A phenylalanine sits amid arginines and acidic side chains on a largely helical face of the target, a colicin immunity domain-containing protein from Actinomycetes. The binder modelled against this face was a nanobody. Every structure and outcome here came from computer prediction, and none from experiment.

Target sequence: MAQQLKLVDALLNGSLSGPDFARAWLAERRESLNMGERLREPFDRALNQVFYAIEDYVIDPELREPGDMTDDDLVNCVAAARELIDGLRQ

Starting nanobody: QVQLVESGGGLVQAGGSLRLSCAASGFISRKGFIYWYRQAPGKEREWVAAISARQRNIEYADSVKGRFTISRDNAKNTVYLQMNSLKPEDTAVYYCYVEDRREYWGQGTQVTVSA

Predicted complex (target, then binder):
């Protein structure tokens, strides 16, 4: 959780690009899967929204087509997921 | 439920090639990623490659970049790993992995690369 939230904050404050965020997020998720770690259901659902947004996001800009998710679209999706996470922590 | 069956492993000389297959039975999610992992004796399992369900995102571990190619045939419900320029350090049991509401691991297929 803590590392994933650090990645979210870095994307949202502009210190991490969309492609770099996506790759780091996927790497962190692979590590979590490899160690058998699972978050509680409410947090898991919120974080899955980020994961599935990245699946729709074409990481390599050279492979993007008109109508594909933009970097700004990714940021908006991640910001929405951040709001859900913040609401659950209350 | 999803069952995953890997095949295509074997013994090959360094510099050779193998193509691994991961056949899925049952329903596979149309979102998320399908992965290859490997585990050598006495070592931790390590990630090798990933392909998104829509095949728009493909990622490789640095150690296999340029040598391995992951692909997916949705009509056959099968994921492939083409392994070229094999090295002895590629020797491992190779597993496919899918997340579709639950975690599913295949049984693994042995790849042995002799010097």
């Amino acid at each position: 959780m803590a590392q994933q939230l650090k990645l979210v904050d870095a994307l949202l404050n502009g210190s991490l690009s969309g492609p770099d965020f996506a790759r780091a997020w996927l790497a962190e998720r692979r590590e979590s899967l490899n160690m058998g770690e699972r978050l509680r259901e409410p947090f898991d659902r919120a974080l899955n929204q980020v994961f599935y947004a990245i699946e729709d996001y074409v990481i390599d800009p050279e492979l993007r087509e008109p109508g594909d998710m933009t970097d700004d679209d990714l940021v908006n999706c991640v910001a929405a997921a951040r709001e859900l996470i913040d609401g659950l922590r209350q | 439920q999803v069952q995953l069956v890997e095949s295509g492993g074997g013994l090959v000389q360094a510099g050779g090639s193998l193509r691994l297959s991961c056949a899925a039975s049952g329903f596979i999610s149309r979102k998320g990623f399908i992965y290859w992992y490997r585990q050598a004796p006495g070592k931790e399992r390590e990630w090798v490659a990933a392909i998104s369900a829509r095949q728009r995102n493909i990622e490789y571990a640095d150690s296999v970049k340029g040598r391995f190619t992951i692909s997916r045939d949705n009509a056959k419900n099968t994921v492939y790993l083409q392994m070229n320029s094999l090295k002895p350090e590629d020797t491992a049991v190779y597993y496919c992995y899918v997340e579709d509401r639950r975690e599913y691991w295949g049984q693994g297929t042995q790849v042995t690369v002799s010097a």

Residues are numbered sequentially along each chain, not by an antibody scheme. In the starting model, the binder's CDR1 lay against target Phe51 and its helical neighbours, CDR2 reached the loop beyond that helix, and CDR3 faced target Arg29 and Arg38. Each mutant carried one substitution in the template, meaning the best design up to that point.

## Mutant 1: Glu99Asp

The predicted affinity conferred by Glu99Asp exceeded that of the starting design. In CDR3, the glutamate had formed salt bridges with target Arg29 and Arg38. Aspartate, one methylene shorter, kept the Arg29 pairing, gave up Arg38 and settled against target Leu33 and Phe51. A snugger fit with the charge preserved may have outweighed the lost bridge. This mutant became the template.

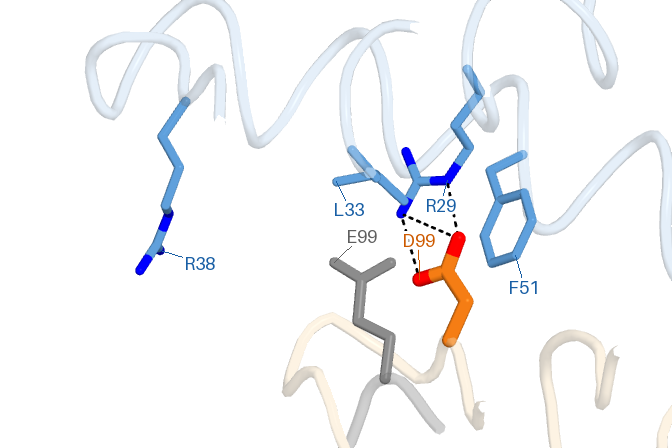
Glu99Asp with target Arg29, Leu33, Arg38 and Phe51, showing the old side chain in gray, the new one in orange and target residues in blue. Each close-up shows one of several predicted models, with close polar atoms joined by dashes; the discussion ignores those that don't recur across predictions.

## Mutant 2: Gly32Glu

With Gly32Glu, the complex was predicted to be less stable. The backbone of this CDR1 glycine had hydrogen-bonded to target Glu55. Glutamate lost that bond and only grazed Glu55 and Phe51. Binder Lys31 gained a salt bridge to target Asp56, but binder Tyr37 left target Asn34. Adding a side chain probably disturbed the backbone's close approach.

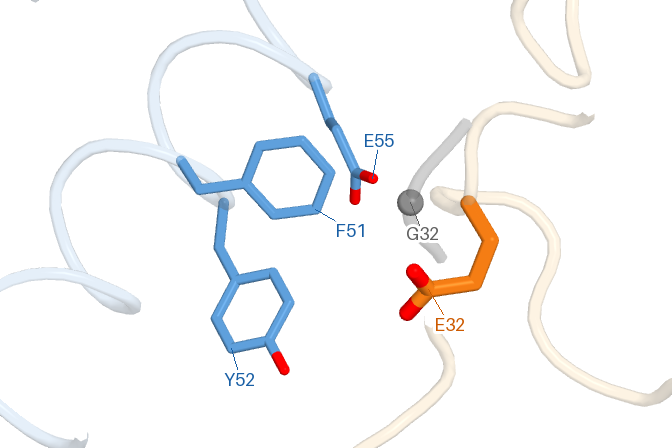
Gly32Glu with target Phe51, Tyr52 and Glu55.

## Mutant 3: Tyr35Phe

Predicted binding dropped with Tyr35Phe. The CDR1 tyrosine had rested against target Arg30, and the mutant could not be placed reliably on the target. Only a hydroxyl had been removed, and the known contacts did not explain why it mattered.

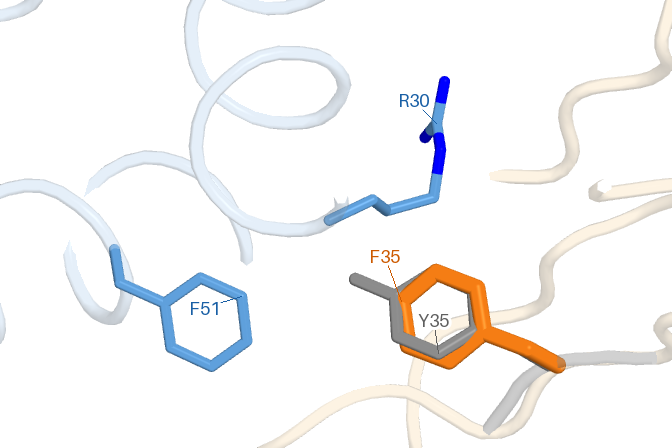
Tyr35Phe with target Arg30 and Phe51.

## Mutant 4: Phe33Leu

Phe33Leu greatly loosened the binder's modelled grip. This CDR1 ring had nestled against target Leu26, Phe51 and Glu55, and with leucine no dependable binding position emerged. Leucine is also hydrophobic, so the patch seemed to need the size or flat face of an aromatic ring.

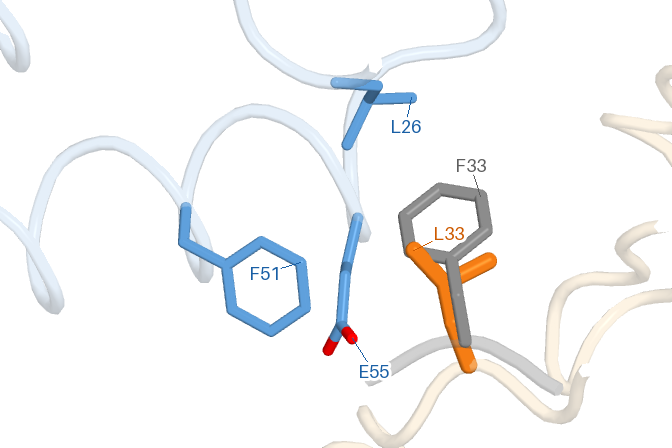
Phe33Leu with target Leu26, Phe51 and Glu55.

## Mutant 5: Asp99Trp

The computed affinity with Asp99Trp trailed far behind the template's. Aspartate had paired with target Arg29 beside Leu33 and Phe51, whereas tryptophan left the binder's placement uncertain. A large, neutral ring cannot form that salt bridge and may also have crowded the space.

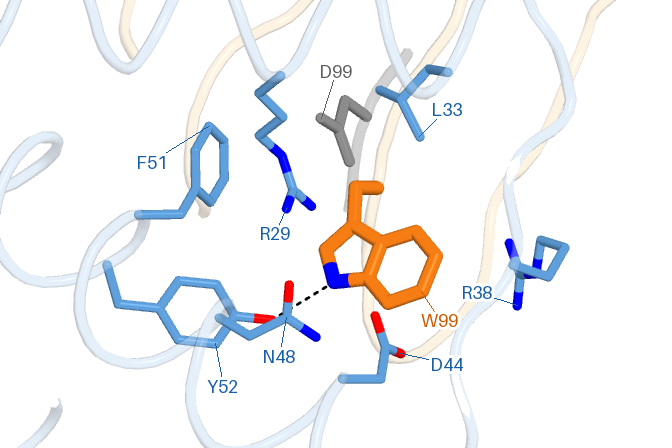
Asp99Trp with target Arg29, Leu33, Arg38, Phe51 and nearby residues.

## Mutant 6: Glu59Trp

Once the binder acquired Glu59Trp, the complex was expected to be much less stable. The CDR2 glutamate had lain along target Arg23 and formed a salt bridge with it. Tryptophan can stack against arginine, but no convincing arrangement was found here. Lost charge, added bulk or both could have been responsible.

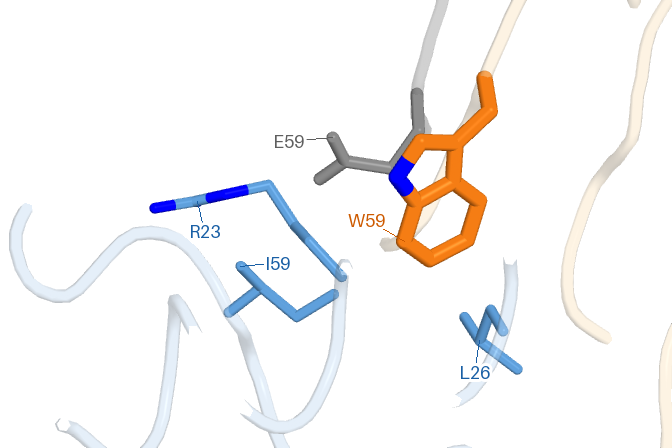
Glu59Trp with target Arg23, Leu26 and Ile59.

## Mutant 7: Gly32Arg

Given Gly32Arg, modelled binding fell. Arginine replaced the glycine's backbone hydrogen bond to target Glu55 with a salt bridge, and leaned on target Tyr52. Binder Lys31 shifted from that tyrosine to target Asp56, and binder Tyr37 reached target Leu33. However, binder Phe33 parted from target Phe51, and binder Tyr35 from target Arg30. Side chains of either charge had now done worse than glycine, suggesting that room was the limitation.

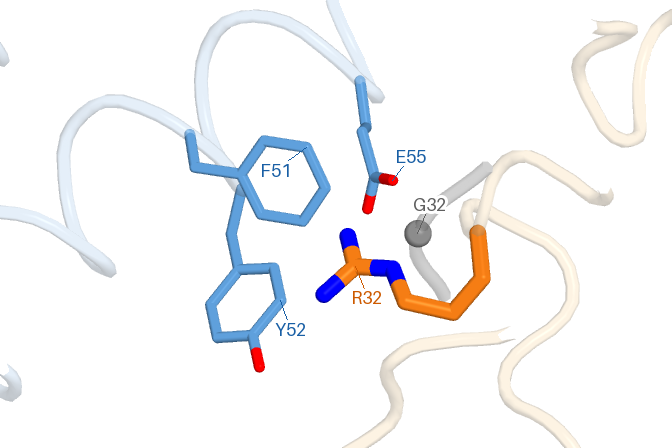
Gly32Arg with target Phe51, Tyr52 and Glu55.

## Mutant 8: Glu103Gln

Glu103Gln tightened the predicted grip. This CDR3 glutamate had paired with target Arg38 in the starting design, but in the template it merely brushed target Leu33. Glutamine made fuller contact with that leucine, while binder Tyr97 and Asp99 withdrew from it and binder Tyr37 left target Asn34. A neutral amide is probably easier to hold beside a hydrophobic residue than an unpaired charge. The new template carried Asp99 and Gln103.

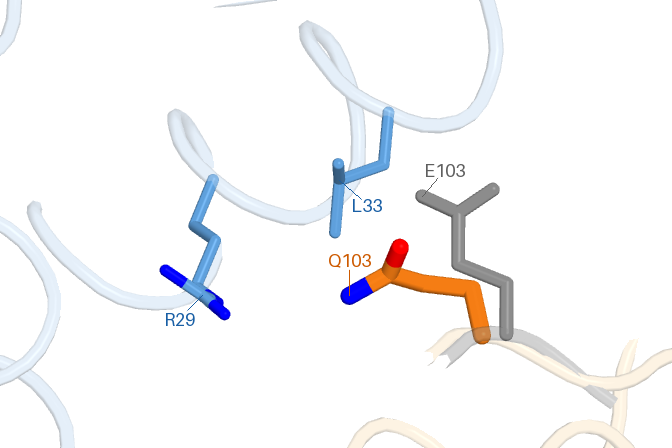
Glu103Gln with target Arg29 and Leu33.

## Mutant 9: Tyr35Glu

Tyr35Glu conferred a predicted affinity far below the template's. Glutamate exchanged the tyrosine's packing against target Arg30 for a salt bridge, and binder Tyr97 returned to target Leu33. The new ion pair apparently could not replace the ring, perhaps because shielding a carboxylate from water is costly.

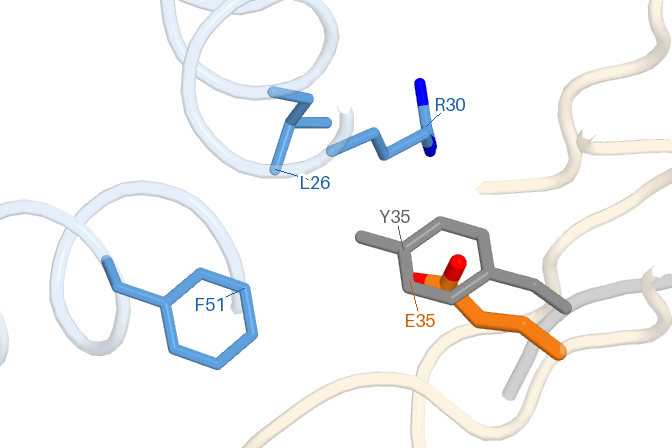
Tyr35Glu with target Leu26, Arg30 and Phe51.

## Mutant 10: Asn57Glu

The complex carrying Asn57Glu was computed to be far less stable. In CDR2, the asparagine had hydrogen-bonded to the backbone of target Ile54, Tyr57 and Ile59, and also rested against Ile59. The mutant had no trustworthy docking position. An amide can both donate and accept hydrogen bonds, whereas the longer glutamate only accepts them and probably could not match this stretch of backbone.

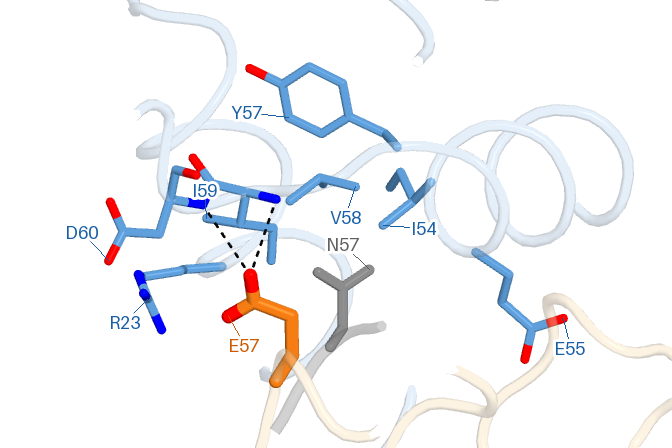
Asn57Glu with target Ile54, Tyr57, Ile59 and neighbouring residues.

## Mutant 11: Tyr35His

Binding was predicted to decline with Tyr35His. Histidine lay against target Arg30 just as tyrosine had, so the contacts alone did not account for the loss. Its smaller ring may have filled the space less well.

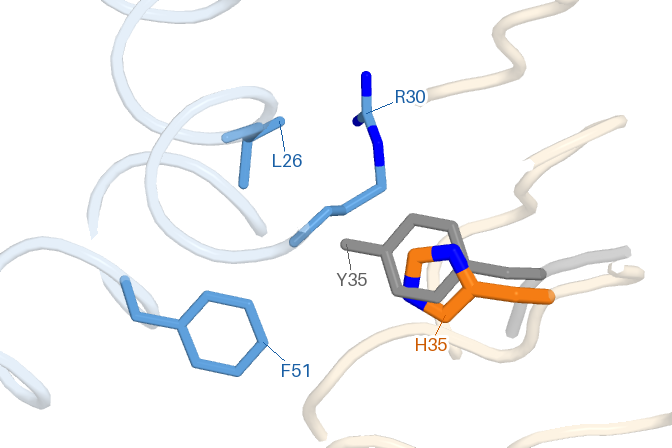
Tyr35His with target Leu26, Arg30 and Phe51.

## Mutant 12: Ser52Lys

Altering the binder by Ser52Lys weakened its computed hold considerably. The CDR2 serine had been only lightly in touch with target Glu55. Although lysine offered a complementary charge, the binder could no longer be positioned with confidence. The long side chain may have lacked room where the small one fitted.

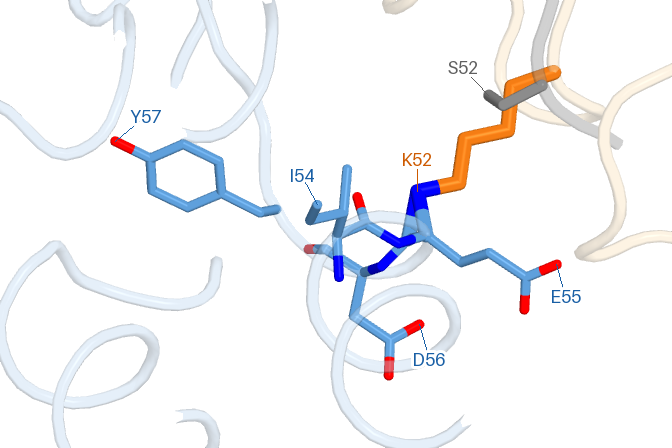
Ser52Lys with target Ile54, Glu55, Asp56 and Tyr57.

## Mutant 13: Tyr35Asp

The affinity expected from Tyr35Asp fell short of the template's. Aspartate scarcely reached target Arg30, and binder Asp99 lost contact with target Phe51. Binder Lys31, Arg45 and Tyr97 gained contacts with target Asp56, Asn34 and Leu33, respectively, without making up the difference. Tyrosine had outperformed phenylalanine, histidine and both acids, suggesting that its full ring and hydroxyl were useful together.

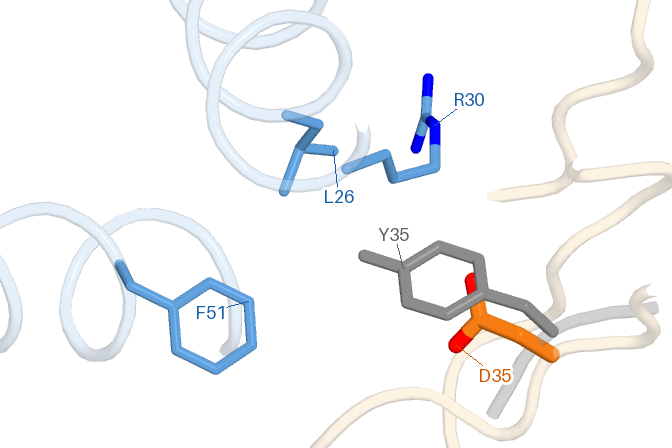
Tyr35Asp with target Leu26, Arg30 and Phe51.

## Mutant 14: Lys31Arg

With Lys31Arg in place, the modelled complex became more stable. The CDR1 lysine had simply leaned on target Tyr52. Arginine kept that contact, hydrogen-bonded to the tyrosine's backbone, lay against target Glu55 and formed salt bridges with both Glu55 and Asp56. Elsewhere, binder Arg56 gained a hydrogen bond to the backbone of target Leu63, and binder Asp100 gained one to target Tyr52. The broad guanidinium group likely engaged neighbouring acceptors that lysine's single amine could not span. Arg31 joined Asp99 and Gln103 in the template.

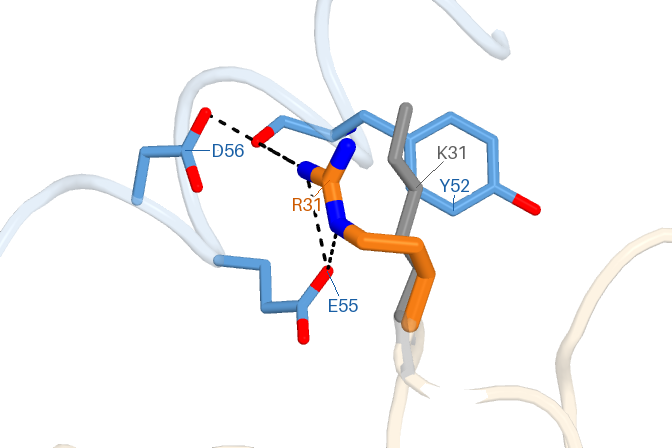
Lys31Arg with target Tyr52, Glu55 and Asp56.

## Mutant 15: Phe33Lys

Computed binding dropped sharply with Phe33Lys. Lysine stayed against target Phe51 and Glu55 and formed a salt bridge with the latter, but lost the ring's contact with target Leu26. Binder Arg31 lost its hold on Glu55 and on the backbone of target Tyr52. New contacts from binder Arg45, Glu59 and Tyr97 did not compensate. As with leucine, the missing ring was the likely problem, and lysine may also have competed with Arg31 for the same acid.

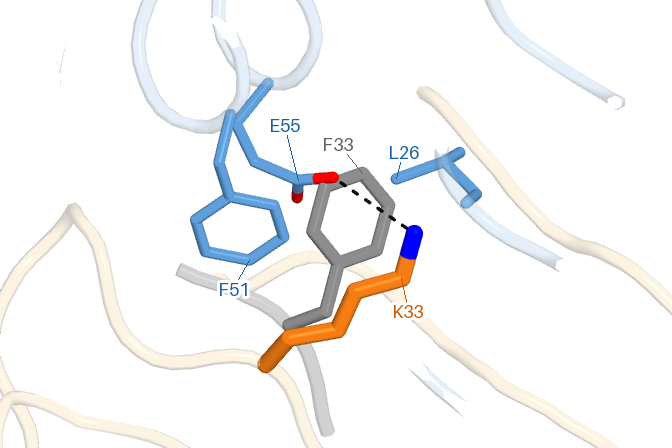
Phe33Lys with target Leu26, Phe51 and Glu55.

## Mutant 16: Arg31Glu

Arg31Glu loosened the binder's predicted grip. Glutamate still lay against target Tyr52, but lost the arginine's hydrogen bond to that residue's backbone and its salt bridges to target Glu55 and Asp56. The hydrogen bonds from binder Gly32 to target Glu55 and from binder Arg56 to target Leu63 also disappeared. Reversing the charge beside an acidic patch probably turned attraction into repulsion.

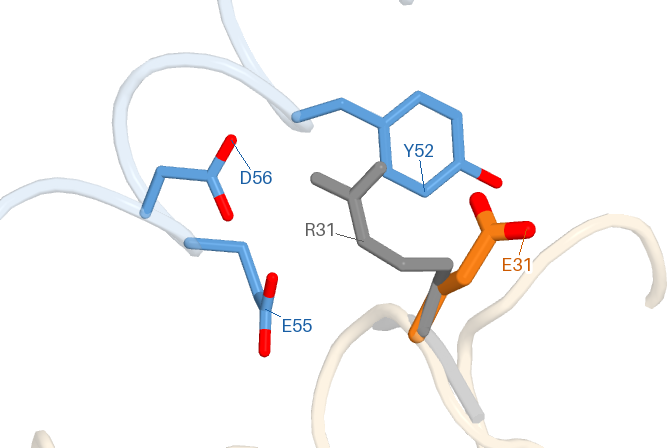
Arg31Glu with target Tyr52, Glu55 and Asp56.

## Mutant 17: Asn57Asp

Asn57Asp left the predicted affinity far lower than the template's. The asparagine's bonds to the backbone of target Ile54, Tyr57 and Ile59 gave way to an unreliable model of the complex. Because aspartate is nearly the same shape, length alone was unlikely to explain the earlier glutamate result. Both acids lack the amide's hydrogen-bond donor and bring a negative charge toward backbone carbonyls.

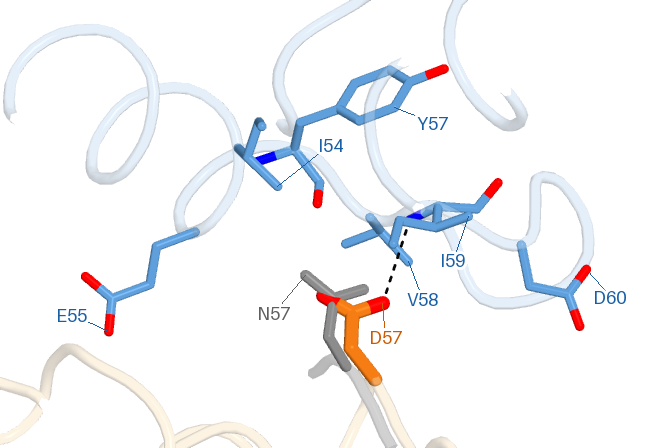
Asn57Asp with target Ile54, Tyr57, Ile59 and neighbouring residues.

## Mutant 18: Asp99Met

On acquiring Asp99Met, the binder was expected to form a much less stable complex. Aspartate had paired with target Arg29 and touched Phe51, while methionine yielded no credible binding position. Flexible methionine, like rigid tryptophan, fared poorly, which pointed to a need for negative charge here, preferably on a short side chain.

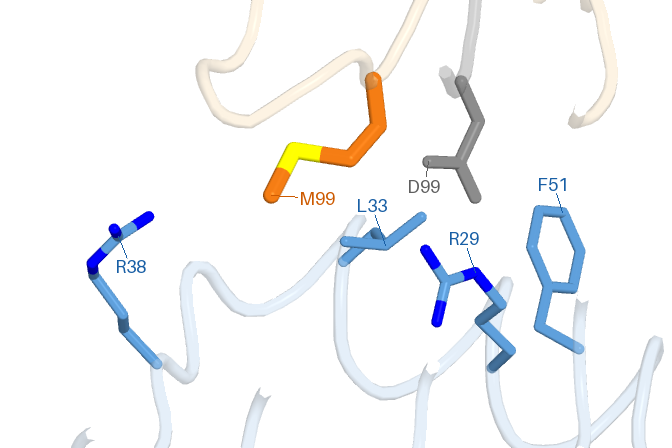
Asp99Met with target Arg29, Leu33, Arg38 and Phe51.

## The final design

The best design overall was mutant 14, combining Lys31Arg, Glu99Asp and Glu103Gln. It was predicted to bind far better than the starting nanobody, although confidence in its interface was only moderate. In this model, binder Gln103 also hydrogen-bonded to target Arg38.

Final nanobody: QVQLVESGGGLVQAGGSLRLSCAASGFISRRGFIYWYRQAPGKEREWVAAISARQRNIEYADSVKGRFTISRDNAKNTVYLQMNSLKPEDTAVYYCYVDDRRQYWGQGTQVTVSA

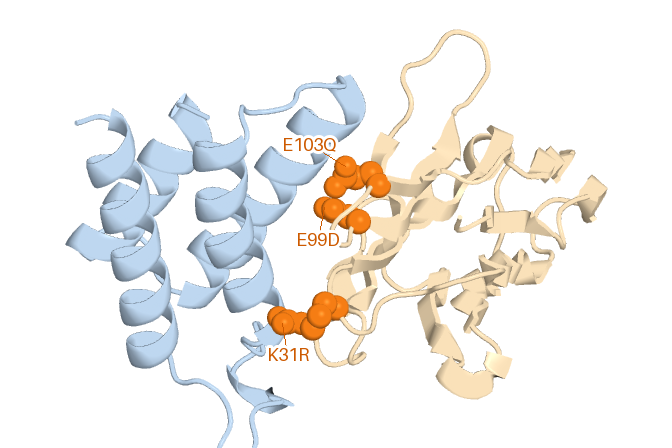
The whole final complex, with the target in pale blue, the binder in pale orange and the side chains that differ from the start as orange spheres.

## What the target wanted

The predictions favored aromatic residues at the centre of the interface: binder Phe33 against target Leu26, Phe51 and Glu55, and binder Tyr35 against target Arg30. Around them, they favored matched charges, with binder Arg31 at target Glu55 and Asp56, binder Glu59 at target Arg23, and the short binder Asp99 at target Arg29. Neutral amides suited binder position 57, where asparagine bonded to the target's backbone, and position 103, where glutamine lay beside target Leu33. Binder Trp47, Arg54 and Arg56 also made contacts but were never varied.

The predictions disfavored long side chains in place of binder Gly32 or Ser52, acids at binder positions 31, 35 and 57, and large hydrophobic residues in place of the acids at binder positions 59 and 99. They also argued against pursuing a salt bridge at the expense of close fit: at binder positions 32, 33 and 35, a new ion pair formed in the model, yet predicted binding weakened.